Biochemist: The target is a DUF2141 domain-containing protein from Inhella, possibly just one domain of it. Its sequence is MTARTFPRTTATLALALALGALGVSSAQAARLELTVQGLQQAQGQLMLAVYDQPALWLRGKPLTAARIAVSATGAVTHVFEDLPEDAEIAVSAFHDTNGNGRLDSNAMGMPVEPYGFSQDAVGQFGPPKFEAARLKLIGTVKATLTLN

The starting design, a 93-residue minibinder, is MNEEEVRRLAEKYLDPALRYFLFLIRERGLRASPRARRRIRRKLREFLLRLFREYAEATPENLAIVILAGVKSIVNSMVELRRKEKESGGGDD

The predicted pose of the binder on its target:
């Protein structure tokens, strides 16, 4: 009767699991191809922010951000590389037409800064919740966001 | 942020928020009487107080976004409520 002597197969599997558990980033990077629509002025900057923590949504530091010069009306596509695979994220967009980064009242007394959120999320008696704007990052994700 | 700062910010942004509110309802074919404008202003003040308490640590950019999105959400809710009232035969507005 020969003993079962394949502990190395078990050790190999356990080592692979241990390396996976010790690995800081075992997942490959995800990519977000974001198309922002509704640019009505060919000036200023499009401010994009990607959040991966619901507690920080519209309150704190984003995971990453981008500032894109707006040189044409219509739409622009921006690619966020090297995002965490399997992450749940939400995106806010703000067209800073004057470059001041604040709610702006022009001489006519109207707010002029277009904004939008991923999934074209809308809120109830407030801005949308993170979950309403959520995207799941698996490989390359293509999303569209419309400024209001 | 303490309550005095919250109140100060709410008063600072009240007129801009009201102008945006009135702009949004006008785009939808609605007008506010002077009495309605006072009621709207009171409600917007209460909303801004709650908003600044909830977003006390937000950057100025995020505050701008949440104010605009928040006011629009209130308008959307009011417009939907008026539509439902008209469908039920109570539309005197």
């Amino acid at each position: 009767m020969t003993a079962r002597t394949f502990p190395r197969t078990t050790a190999t599997l356990a080592l692979a699991l241990a390396l996976g558990a010790l690995g800081v980033s075992s997942a490959q990077a995800a990519r977000l191809e974001l198309t922002v629509q509704g640019l009505q002025q060919a000036q200023g900057q499009l401010m994009l922010a990607v959040y991966d923590q619901p507690a920080l949504w519209l309150r704190g530091k984003p995971l990453t951000a981008a500032r894109i010069a707006v040189s044409a009306t219509g739409a622009v596509t921006h690619v966020f590389e090297d995002l965490p695979e399997d992450a749940e994220i939400a995106v806010s967009a703000f067209h800073d037409t004057n470059g001041n980064g604040r709610l702006d009242s022009n001489a006519m007394g109207m707010p002029v800064e277009p904004y939008g959120f991923s999934q074209d999320a809308v809120g109830q008696f407030g801005p949308p919740k993170f979950e309403a704007a959520r995207l799941k990052l698996i490989g390359t994700v293509k999303a569209t966001l419309t400024l209001n | 942020m303490n309550e005095e700062e919250v109140r100060r910010l709410a008063e600072k942004y009240l007129d801009p928020a009201l102008r945006y509110f009135l702009f949004l309802i006008r785009e939808r074919g609605l007008r506010a009487s002077p009495r309605a404008r006072r009621r709207i202003r009171r409600k917007l003040r209460e909303f801004l107080l709650r908003l600044f308490r909830e977003y006390a640590e937000a950057t100025p950019e995020n505050l701008a976004i949440v104010i605009l999105a928040g006011v629009k959400s209130i308008v959307n809710s009011m417009v939907e409520l008026r539509r439902k009232e008209k469908e039920s035969g109570g539309g005197d507005d």

What is the site like?

Structural biologist: Target strands supply Met47 and the aromatic Phe94, Tyr115 and Phe117, while loops add Leu58, Arg59, Leu103, Met110, Phe125 and Pro127. All structures and binding effects here are computed, not measured. Replacements are in the binder, and the partners I name are the target's. Each variant is compared with the reference, the best design so far.

Biochemist: What does Glu57Tyr + Ala64Glu do? Glu57, in a loop, grazes the target's Arg59, and Ala64, in helix 3, rests against Arg102 and Leu103.

Structural biologist: Predicted binding is weaker, so the starting design remains the reference. Tyr57 stays peripheral, Glu64 loses Leu103, and the binder's Lys72 loses its hydrogen bond to Asn148. A carboxylate may sit poorly beside leucine.

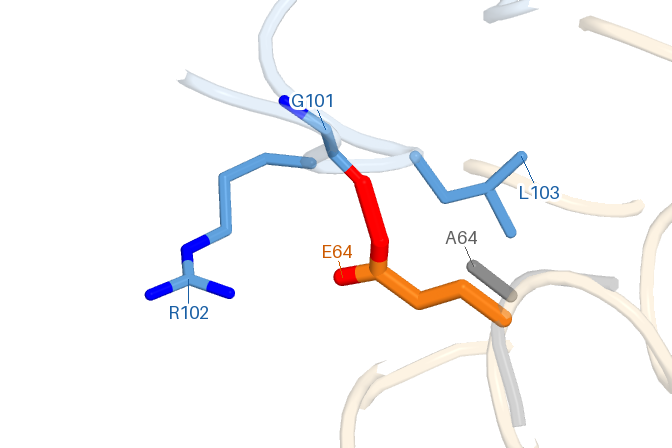
Ala64Glu near Arg102 and Leu103, with the old side chain gray, the new one orange and target residues blue. Each close-up shows one of several predicted models, with close polar atoms joined by dashes; the text goes by what most predictions agree on, which may be fewer bonds.

Biochemist: And Ala58Leu + Ile65Met? Loop residue Ala58 skims the target's Leu58 and Arg59, while Ile65, in helix 3, lies against Phe94 and Phe117.

Structural biologist: The pair is predicted to be severely damaging. The new leucine meets Arg59, and Met65 adds Ser92 and Tyr115 to its partners. The contacts don't explain the loss, though flexible methionine might fit less snugly than branched isoleucine.

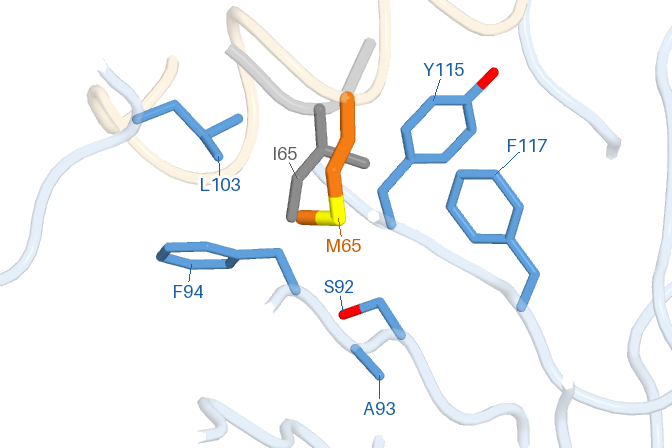
Ile65Met with target Ser92, Phe94, Tyr115 and Phe117.

Biochemist: What about Gly70Leu + Ile74Leu, both in helix 3? Gly70 brushes the target's Gly126 and Pro127, and Ile74 touches Phe125.

Structural biologist: This is predicted to be neutral, and the reference stands. Both leucines contact Phe125, but the binder's Ser77 leaves that ring and Lys72 loses its bond to Asn148. Gains and losses may cancel.

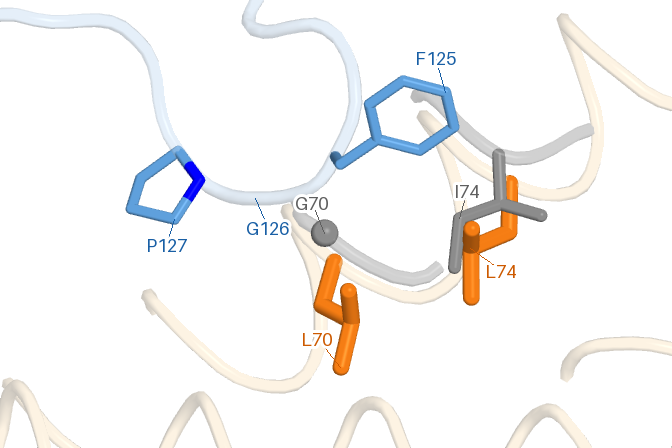
Gly70Leu + Ile74Leu beside target Phe125, Gly126 and Pro127.

Biochemist: How does Ile65Gly + Lys72Phe fare? Ile65 meets the target's Phe94 and Phe117, and Lys72, further along helix 3, hydrogen-bonds to Asn148.

Structural biologist: Predicted binding is much weaker. Phe72 finds Tyr115 and Val122, but Gly65 hardly reaches Phe94 and loses Phe117. Glycine probably leaves a hydrophobic gap and loosens the helix, although either replacement could contribute.

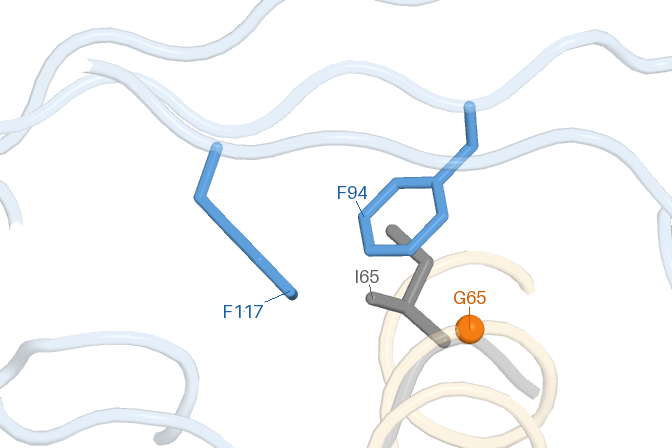
Ile65Gly with target Phe94 and Phe117.

Biochemist: Take Tyr20Glu + Glu61Leu. Tyr20, in helix 1, leans on the target's Pro111, and Glu61, at the start of helix 3, on Gly101.

Structural biologist: They are predicted to be tolerated, with no clear gain, so neither is kept. Glu20 touches Val112, and Leu61 reaches Met47 and Phe94. That nonpolar pairing looks suitable, but losing the tyrosine's contact might offset it.

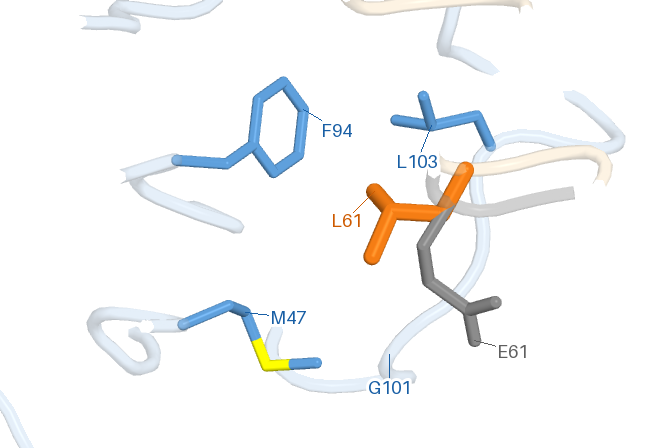
Glu61Leu among target Met47, Phe94, Gly101 and Leu103.

Biochemist: And Glu61Leu + Ile74Leu, where the old residues touch the target's Gly101 and Phe125, respectively?

Structural biologist: Predicted binding is stronger, and this becomes the reference. Leu61 again meets Met47 and Phe94, Leu74 keeps Phe125, and the binder's Phe47 now contacts Phe125 and Gly126. Better hydrophobic coverage of both patches is the likely reason, though neither replacement is assessed alone.

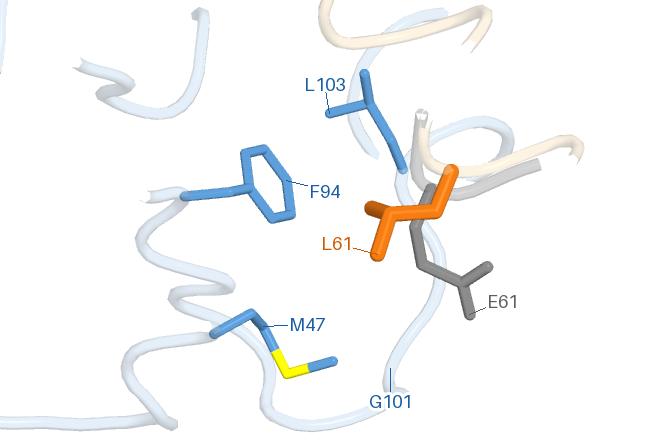
Glu61Leu with target Met47, Phe94, Gly101 and Leu103.

Biochemist: What happens with Phe47His + Leu68Ile? Phe47, in helix 2, covers the target's Phe125 and Gly126, and Leu68, in helix 3, contacts Leu103 and Tyr115.

Structural biologist: The combination is predicted to be strongly deleterious. His47 retains only Phe125, while Ile68 keeps both partners. Such small contact changes hardly account for it, but isoleucine branches nearer the backbone and may fit this helical position poorly.

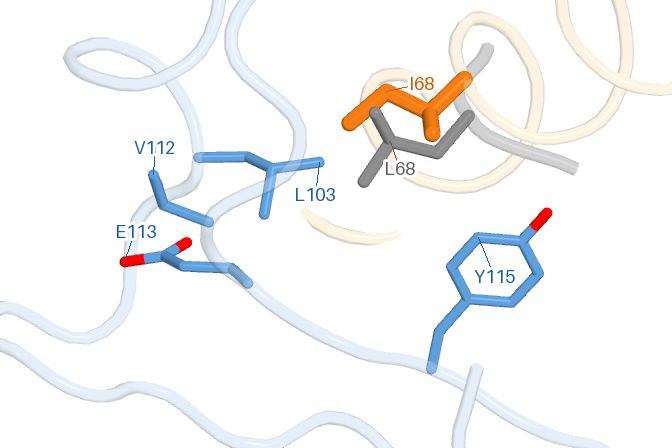
Leu68Ile beside target Leu103, Val112, Glu113 and Tyr115.

Biochemist: What of Ile65Leu + Ala69Leu? Ile65 touches the target's Phe94 and Phe117; Ala69, a turn later, sits against Tyr115, Phe117 and Pro127.

Structural biologist: Here predicted binding is far weaker. Leu65 trades Phe94 for Tyr115, and Leu69 adds Gly126, while the binder's Val66 loses the target's Leu58. Extra bulk at position 69 may crowd a space suited to alanine.

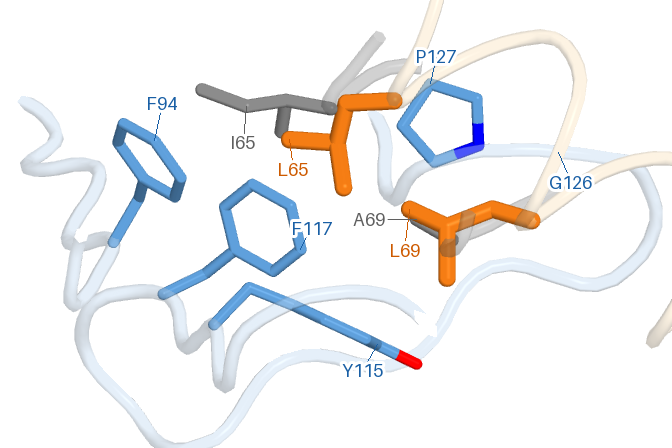
Ile65Leu + Ala69Leu with target Phe94, Tyr115, Phe117 and Pro127.

Biochemist: How about Tyr20Glu + Phe47His? In this reference, Tyr20 only grazes the target's Tyr115, and Phe47 covers Phe125 and Gly126.

Structural biologist: This variant is predicted to be advantageous and becomes the reference, retaining Leu61 and Leu74. Glu20 meets Met110, and His47 stays on Phe125. The binder's Tyr13 and Pro16 gain Pro111 and Gly109, and its Thr59 forms a backbone hydrogen bond with the target's Arg59. Helix 1 may settle better without the bulky tyrosine. The result also casts suspicion on Leu68Ile in the earlier pairing with His47.

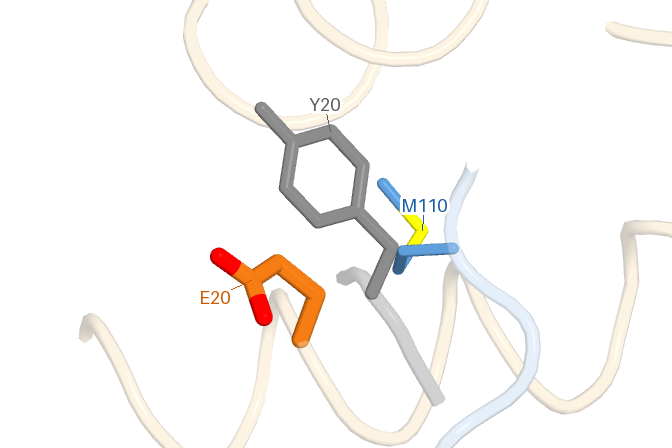
Tyr20Glu beside target Met110, with the old binder laid onto the new pose.

Biochemist: Consider Leu61Ile + Leu68Glu. Leu61 touches the target's Met47 and Phe94, and Leu68 now nestles among Phe94, Leu103, Pro111, Val112, Glu113 and Tyr115.

Structural biologist: A large drop in binding is predicted. Ile61 loses Met47, and Glu68 keeps only Val112 and Tyr115. Putting a charge into this mostly nonpolar pocket, near the target's own Glu113, is probably costly.

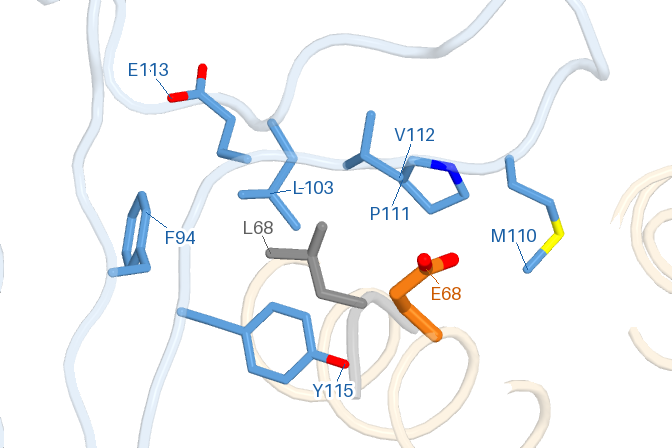
Leu68Glu amid target Phe94, Leu103, Pro111, Val112, Glu113 and Tyr115.

Biochemist: And Leu61Phe + Ala64Pro? Leu61 lies on the target's Met47 and Phe94, and Ala64 on Leu103.

Structural biologist: Predicted binding is essentially unchanged, and the reference holds. Phe61 moves to the target's Ala49, Pro62 and Ala65, while Pro64 touches Phe94 and Leu103. Proline may make up for the lost Phe94 contact, and helices often accept it near their start.

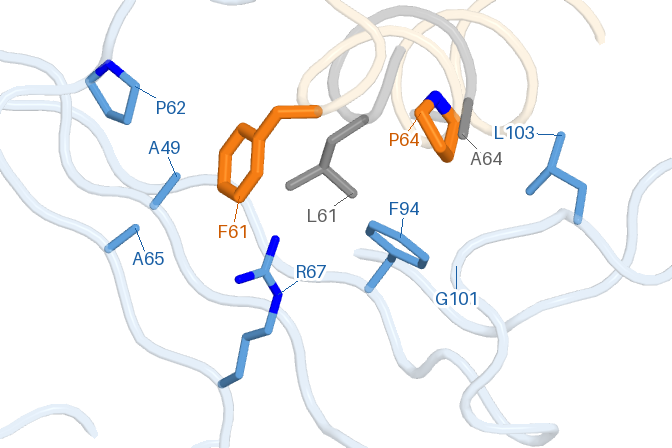
Leu61Phe + Ala64Pro with target Ala49, Pro62, Ala65, Phe94 and Leu103.

Biochemist: What does Lys72Glu + Leu81Met do? Lys72 now lies against the target's Tyr115, and Leu81, late in helix 3, against Phe125.

Structural biologist: It is predicted to be highly damaging. Glu72 hydrogen-bonds to Tyr115, but Met81 finds no lasting partner, and the binder's Tyr13 and Arg19 let go of Pro111 and Met108. The new bond apparently cannot repay those losses.

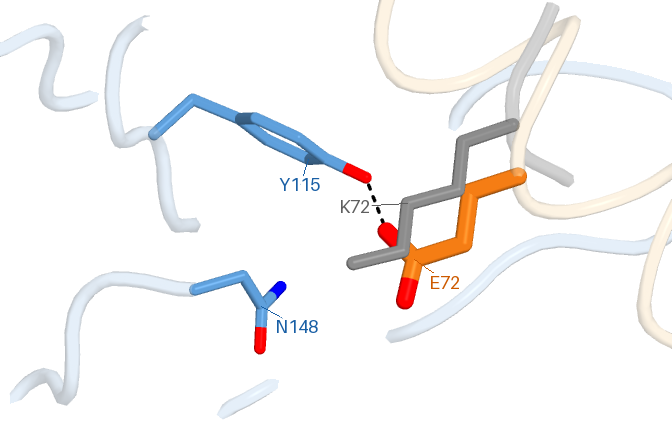
Lys72Glu with target Tyr115 and Asn148.

Biochemist: How does Ala17Asn + Leu61Pro fare? Ala17, in helix 1, brushes the target's Met110, and Leu61 contacts Met47 and Phe94.

Structural biologist: Much weaker binding is predicted. Neither new residue stays in touch with the target, and the binder shifts position, losing contacts with Met108, Arg59 and Gly60. Proline probably cannot reach the patch that leucine covers, while asparagine may unsettle helix 1.

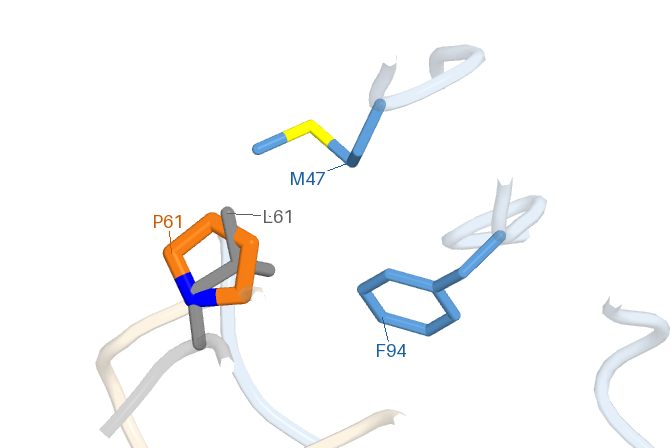
Leu61Pro with target Met47 and Phe94.

Biochemist: What about Leu61Arg + Lys72Leu, where the old residues meet the target's Met47 and Phe94, and its Tyr115, respectively?

Structural biologist: The pair is predicted to be markedly deleterious. Arg61 keeps only Phe94, Leu72 merely skims Tyr115 and Asn148, and the binder's Thr59 loses its backbone bond. Arginine likely suits the nonpolar patch poorly, and leucine may lack lysine's reach.

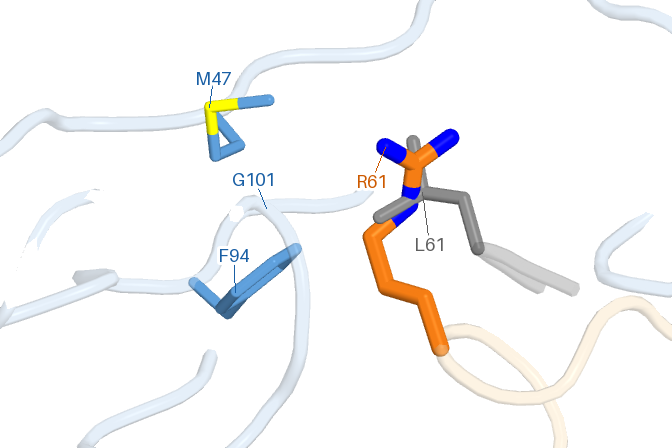
Leu61Arg near target Met47, Phe94 and Gly101.

Biochemist: And Tyr55Arg + Leu68Ile? Tyr55, in helix 2, rests on the target's Leu58, Arg59 and Pro127, while Leu68 fills the pocket around Leu103 and Tyr115.

Structural biologist: Predicted binding is far weaker. Arg55 keeps only Arg59, bringing like charges together, and the binder's Glu54 loses its salt bridge to that arginine. Ile68 loses Val112. Repulsion is a plausible cause, but both variants containing Ile68 fare badly, so its shape may matter too.

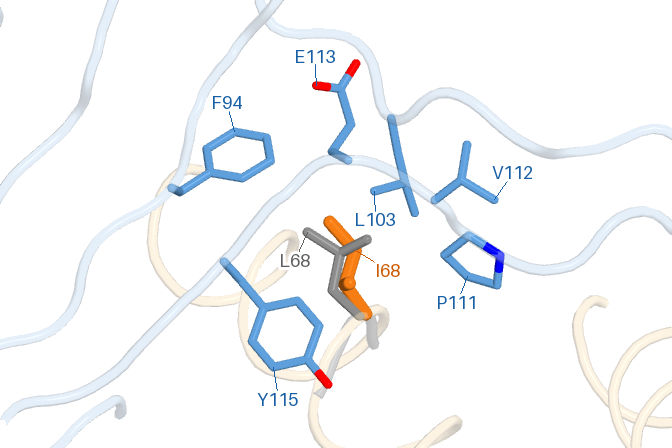
Leu68Ile among target Phe94, Leu103, Pro111, Val112, Glu113 and Tyr115.

Biochemist: Which design is best overall?

Structural biologist: The one carrying Tyr20Glu + Phe47His + Glu61Leu + Ile74Leu. Its predicted binding is much stronger than the starting design's, and its interface is modelled with confidence. Its sequence is MNEEEVRRLAEKYLDPALREFLFLIRERGLRASPRARRRIRRKLREHLLRLFREYAEATPLNLAIVILAGVKSLVNSMVELRRKEKESGGGDD

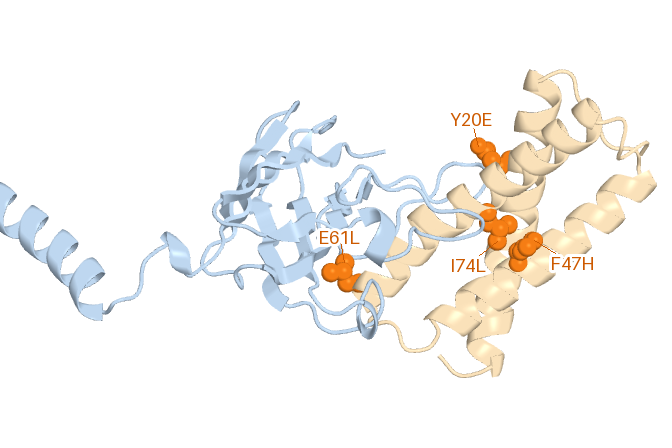
The final complex, with the target pale blue, the binder pale orange and side chains that differ from the start as orange spheres.

Biochemist: So what does this target want from a binder?

Structural biologist: The predictions favor a closely fitted, nonpolar face on helix 3. That means Leu61 against the target's Met47 and Phe94, Ile65 against Phe94 and Phe117, Leu68 in the pocket by Leu103 and Tyr115, and a small Ala69. The binder's Leu74, Met78 and Leu81, together with His47, surround the target's Phe125.

Polar and aromatic residues complete the modelled interface. The binder's Asn62 hydrogen-bonds to Tyr51, Ser73 bonds to the loop backbone around Phe125, and Lys72 lies along Tyr115. Glu54 and Tyr55 engage the target's Arg59, and Glu20 meets Met110.

The predictions argue against charge or proline at binder position 61, charge at 64 or 68, bulk at 69, and a positive residue at 55. Even conservative replacements at 65 and 68 appear only in variants with much weaker predicted binding. Because replacements always come in pairs, these preferences for single positions remain inferences.